The target is a HEPN domain-containing protein from Alphaproteobacteria: MLYEVEGFPLASPKPLSVVEVRAEAKRHFAHWFSKATQRFELAQEAVSRRYDKEAAFDLHQVTEILYHCVLLVLTLYSPKLHRLNRLRPLAEGVDPRRIEAWPRDTRFARRCFARLDRAYVDARYSPHYEITGEELTWLVERIGVLREIVAAICAEKLDGHS

The starting design is a minibinder of 72 residues: MKEVIEFLQKMKDSIEEILNDDIIGLVEYVLDGNNPEGIKYTEEQKDKVMKIYDALNKTVEIIDDFIDELEQ

A model of the two together, with the target as the first chain:
Amino acid sequence: MLYEVEGFPLASPKPLSVVEVRAEAKRHFAHWFSKATQRFELAQEAVSRRYDKEAAFDLHQVTEILYHCVLLVLTLYSPKLHRLNRLRPLAEGVDPRRIEAWPRDTRFARRCFARLDRAYVDARYSPHYEITGEELTWLVERIGVLREIVAAICAEKLDGHS
Amino acid sequence: MKEVIEFLQKMKDSIEEILNDDIIGLVEYVLDGNNPEGIKYTEEQKDKVMKIYDALNKTVEIIDDFIDELEQ
């Protein structure tokens, strides 16, 4: 979710300059990537303690934040979406050949992503939500890959190559 | 077979749109309590939202399984 701070003293309708765009993108990266990294560390602790539902919810939040991060850094906009099946195509559409965190070739991989996506609602509100230690371990690995990809894409953008 | 997969994918896309827009809105307003009027819903009403959500997700699972079968 992107918020506008009241008191933006010299708001202008004109487009941002290249310098202003990069400065704004740097602020987004500094904020959102560190938030995702901290939440990812907590999620991994939850996995190790076998707090399976809590881990699934935290991993969903990490993934959501990483997608918002890359969208904000590259485009200065991210929609108010929580579902990963909506955020993922948007983020992959920025550079589809570079965001390859989610294999689609096995039922296990597709099931894990779906369970991750459903954790936003199910982990909080469903007594029947189940996710296994194997699935959580796989998700940690994939989200770690996603985090590395997001860092690389954002670093490339922020050093002026885009 | 290709036409059936296209029908199934189109149906899935429509259901996901409902899930992402309307159902998430219901979750936020009813389950999370983040509604403009500050209304607090009963447990029975919250259960109905979850039942609708679960039914739509189950339908998507069936569609995905069917597409997987047809692509084998």

The site is largely helical and rich in arginine. One part includes the target's Arg83, Asn85 and Arg86, another runs from Arg118 through Val121 to Tyr125, and Arg104 and Arg110 offer further positive charge. Two binder helices face it. Below, residues numbered above 72 belong to the target and the rest to the binder. All structures are modelled, and the effect of each change is inferred from those models rather than measured.

The first round changes Leu31 to Arg in the binder's first helix, where the leucine rests against the target's Tyr125. This is predicted to destabilize the complex. The model cannot place the variant reliably, but a positive charge may be unwelcome so near the target's Arg124.

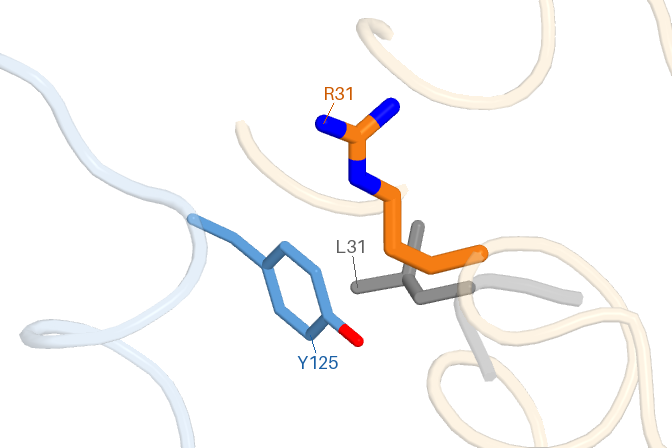
Leu31 to Arg beside Tyr125, with the old side chain gray, the new one orange and target residues blue. In every panel, a dashed line is a polar contact in that particular model; the text follows the consensus of the predictions, so the two can differ.

The same leucine against Tyr125 is next replaced by a polar residue, Leu31 to Asn. The calculation favors this change, and it enters the parent sequence, the best design so far. Asparagine still touches Tyr125, while Glu16 settles closer to Asn85 and Arg86, and Asn20 and Val27 lose some contacts. The benefit may come from a shift in how the whole helix sits.

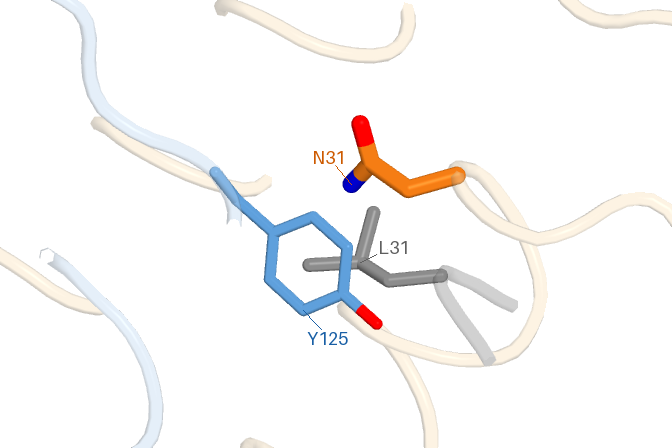
Leu31 to Asn, with the target's Tyr125.

In the second helix, Tyr53 to Trp enlarges a ring that lies against Val121 and Asp122 and hydrogen-bonds to Asp122 and the backbone of Arg118. Binding is predicted to be boosted, and the change is kept. Tryptophan retains the Asp122 hydrogen bond and the Val121 contact while reaching Arg83 and Arg118. Its broader face probably covers more of this surface.

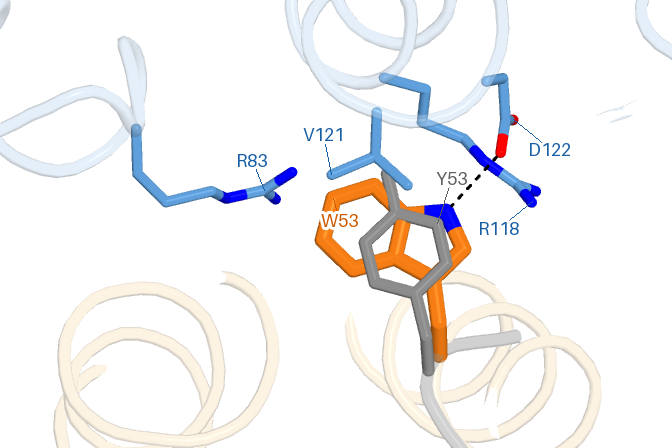
Tyr53 to Trp among Arg83, Arg118, Val121 and Asp122.

Asp68 to Ser, late in the second helix, removes a carboxylate that forms salt bridges with Arg104 and Arg110. The change is computed to be favorable and is carried forward. Serine keeps only a contact with Arg110, so the contacts do not explain the gain, though exposed salt bridges often contribute little.

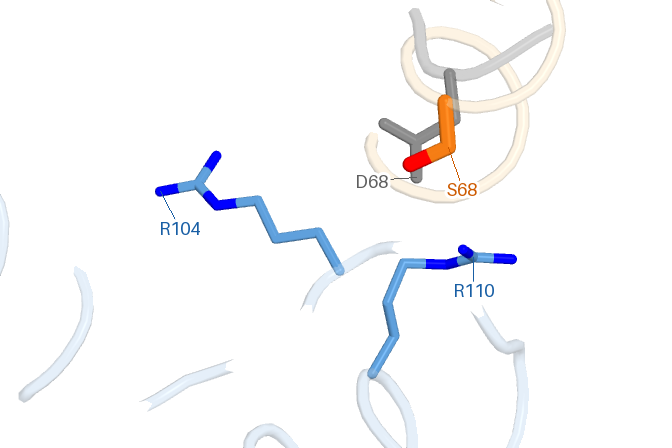
Asp68 to Ser, with Arg104 and Arg110.

Asn31 to Val revisits the residue that touches Tyr125. It is predicted to destabilize the complex severely. Valine also meets the tyrosine, but Glu16 loses the close contacts with Asn85 and Arg86 that arrived with Asn31. Branching next to the backbone may alter how the helix is seated.

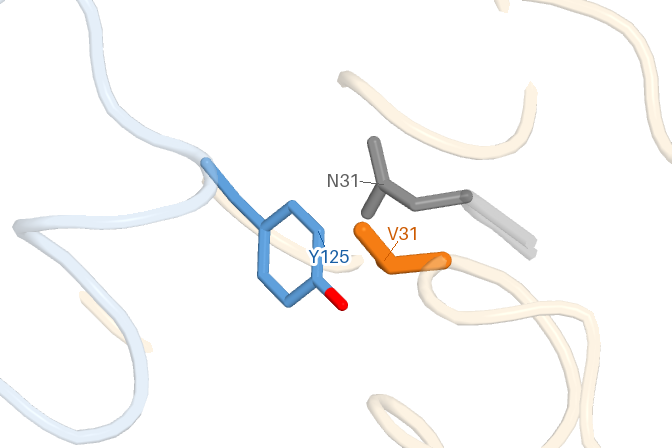
Asn31 to Val beside Tyr125.

Glu28 in the first helix forms a salt bridge with Arg124, hydrogen-bonds to Tyr120 and touches Tyr125. The change Glu28 to Gln is disfavored by the calculation. Glutamine only grazes those three residues, and since its shape is so similar, the missing charge is the likely cause.

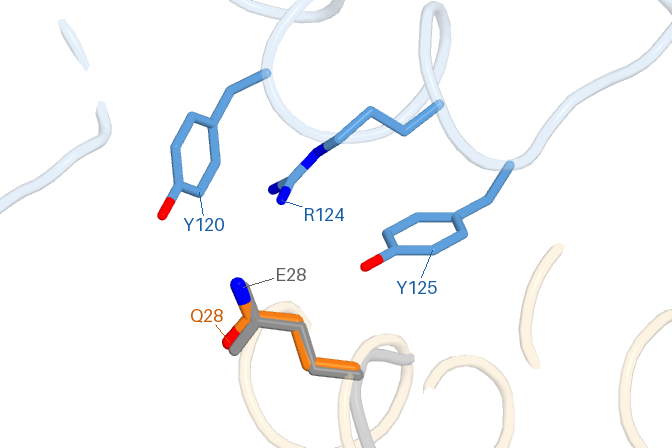
Glu28 to Gln near Tyr120, Arg124 and Tyr125.

Glu16 to Ser shortens a first-helix side chain that pairs with Arg83, hydrogen-bonds to Asn85 and touches Arg86, albeit near the like-charged Asp117. The predicted result is a large drop in binding. Serine makes no lasting contact, Leu19 leaves Arg83, and Asn20 loses its hydrogen bonds to the backbone of His82 and Arg83. The glutamate appears to hold its neighbors in place.

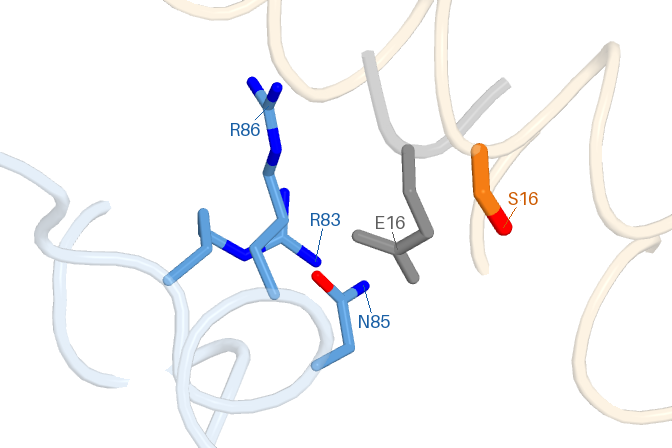
Glu16 to Ser, with Arg83, Asn85 and Arg86.

Glu16 to Lys reverses the charge of that same partner of Arg83 and Asn85. This is computed to be strongly unfavorable. Lysine reaches Asn85, but the salt bridge is gone and Leu19 and Asn20 suffer the same losses. Length alone evidently cannot replace an acid between two arginines.

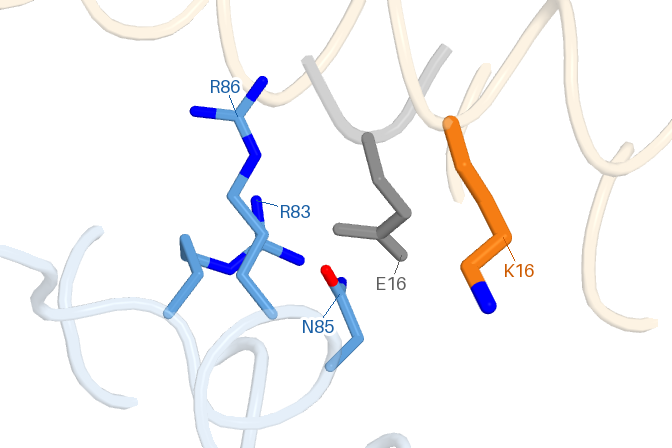
Glu16 to Lys, with Arg83, Asn85 and Arg86.

With Asn31 to Met, a flexible, nonpolar chain replaces the amide against Tyr125. Predicted binding is essentially unchanged, so asparagine stays. Methionine keeps the contact, which suggests that polarity alone does not decide what suits this position.

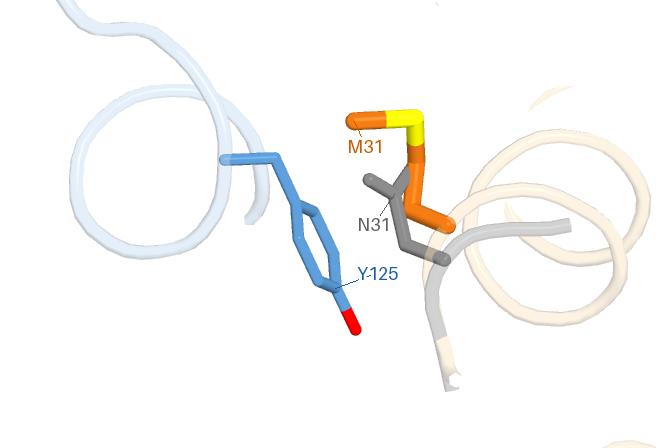
Asn31 to Met beside Tyr125.

Asp54 to Gln neutralizes a second-helix residue paired with Arg118. The calculation is indifferent, and the parent sequence stands. Glutamine gives up the salt bridge and merely brushes Asp122 and Ser126, so this ion pair seems dispensable.

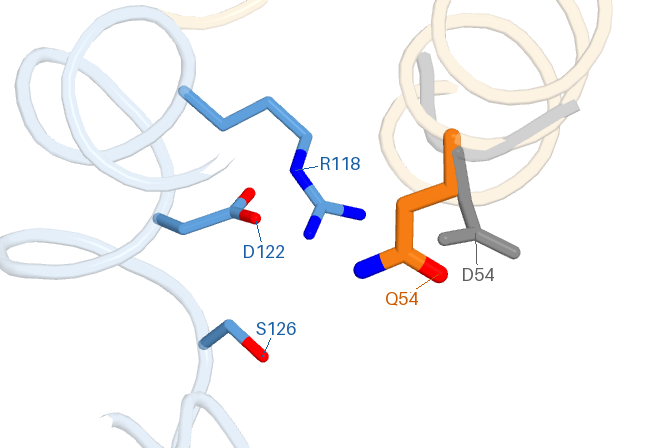
Asp54 to Gln near Arg118, Asp122 and Ser126.

Asn20 in the first helix nestles against Leu81, Arg83 and Arg86 and hydrogen-bonds to the backbone of His82 and Arg83. Asn20 to Trp is predicted to diminish binding sharply. No dependable arrangement of the complex emerges, plausibly because the bulky ring cannot fit against the loop or reproduce those bonds.

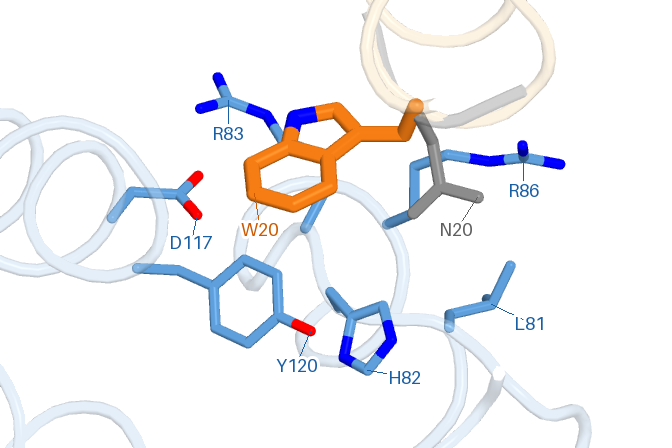
Asn20 to Trp, laid onto the parent's pose, with Leu81, His82, Arg83, Arg86, Asp117 and Tyr120.

Glu17 to Asp shortens a first-helix acid that only skims Arg86. The computed effect is neutral, and the change is not adopted. Aspartate forms a salt bridge with Arg86, but Asp21 loses its own and Asn20 no longer touches that arginine. One partner seems simply to replace another.

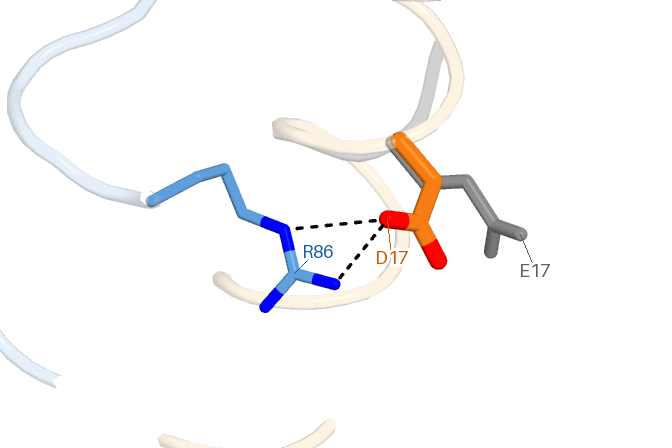
Glu17 to Asp beside Arg86.

Val27 to Leu adds bulk where the first helix meets Val121 and Tyr125. Predicted stability stays about the same, and valine remains. Leucine touches the same two residues while Met50 loses contact with Tyr125, perhaps offsetting any benefit.

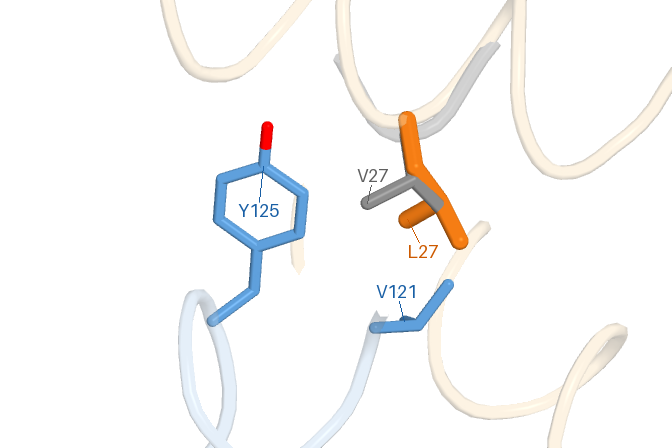
Val27 to Leu against Val121 and Tyr125.

Asn20 to Glu puts an acid in place of the amide that touches Leu81, Arg83 and Arg86 and bonds to the loop backbone. This is predicted to stabilize the complex and joins the parent sequence. Glutamate preserves those contacts, and the distant Glu71 gains a salt bridge with Arg104. A slender carboxylate probably suits both the backbone and the surrounding positive charge.

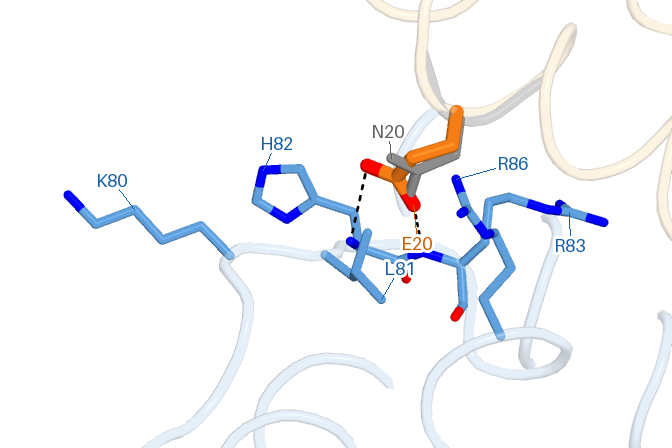
Asn20 to Glu, with Lys80, Leu81, His82, Arg83 and Arg86.

Lys12 to His alters a first-helix residue that leans on Asn85. The calculation finds little difference, so lysine is retained. Histidine makes the same contact. Ser68 loses a hydrogen bond to Arg110 and Glu71 its salt bridge, suggesting that these outlying links count for little.

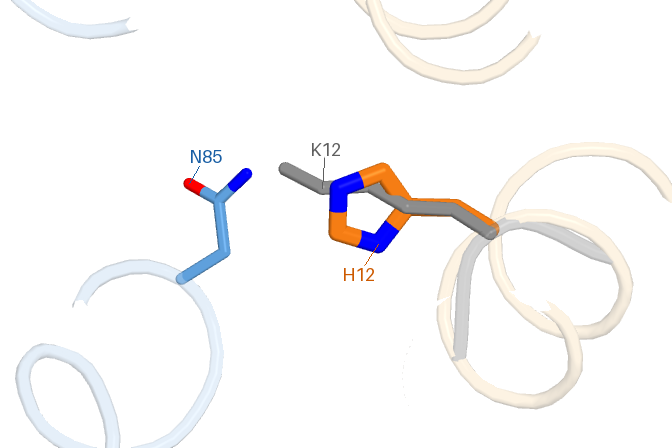
Lys12 to His beside Asn85.

Asn57 to Tyr enlarges a second-helix residue that hydrogen-bonds to Arg83 and touches Arg118. The change is computed to be unfavorable. Tyrosine contacts both arginines and hydrogen-bonds to Asp117 instead, but Lys12 and Glu16 lose their hold on Asn85. The ring may gain its contacts at the first helix's expense.

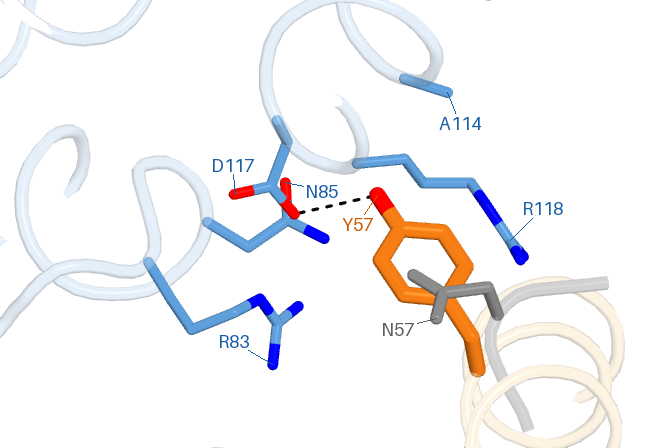
Asn57 to Tyr among Arg83, Asn85, Ala114, Asp117 and Arg118.

The best design combines Leu31 to Asn, Tyr53 to Trp, Asp68 to Ser and Asn20 to Glu. Its interface is modelled with confidence, and it is strongly favored over the start by the calculation.

Its sequence is: MKEVIEFLQKMKDSIEEILEDDIIGLVEYVNDGNNPEGIKYTEEQKDKVMKIWDALNKTVEIIDDFISELEQ

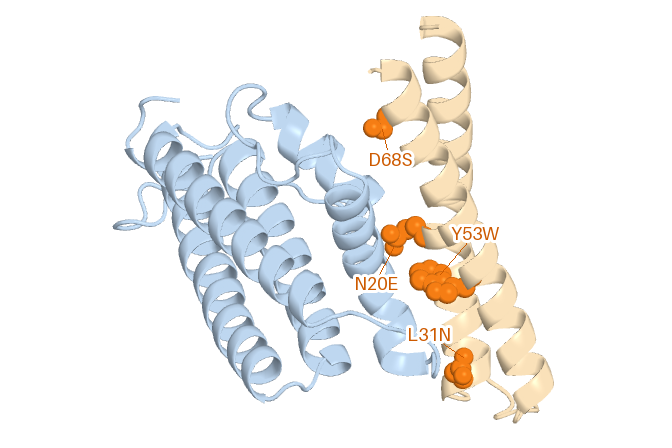
The final complex, with the target pale blue, the binder pale orange and the changed side chains as orange spheres.

The predictions favor a binder with acids at particular places: Glu16 at the target's Arg83 and Asn85, Glu20 against the backbone of His82 and Arg83, and Glu28 at Arg124. They also favor a broad aromatic, Trp53, over Arg118, Val121 and Asp122, with valine or leucine at position 27 and asparagine or methionine at position 31 against Tyr125. Not every salt bridge earns its place, since position 54 tolerates glutamine and position 68 prefers serine to aspartate. The substitutions to avoid are serine or lysine at 16, loss of the charge at 28, arginine or valine at 31, and bulky rings at 20 or 57.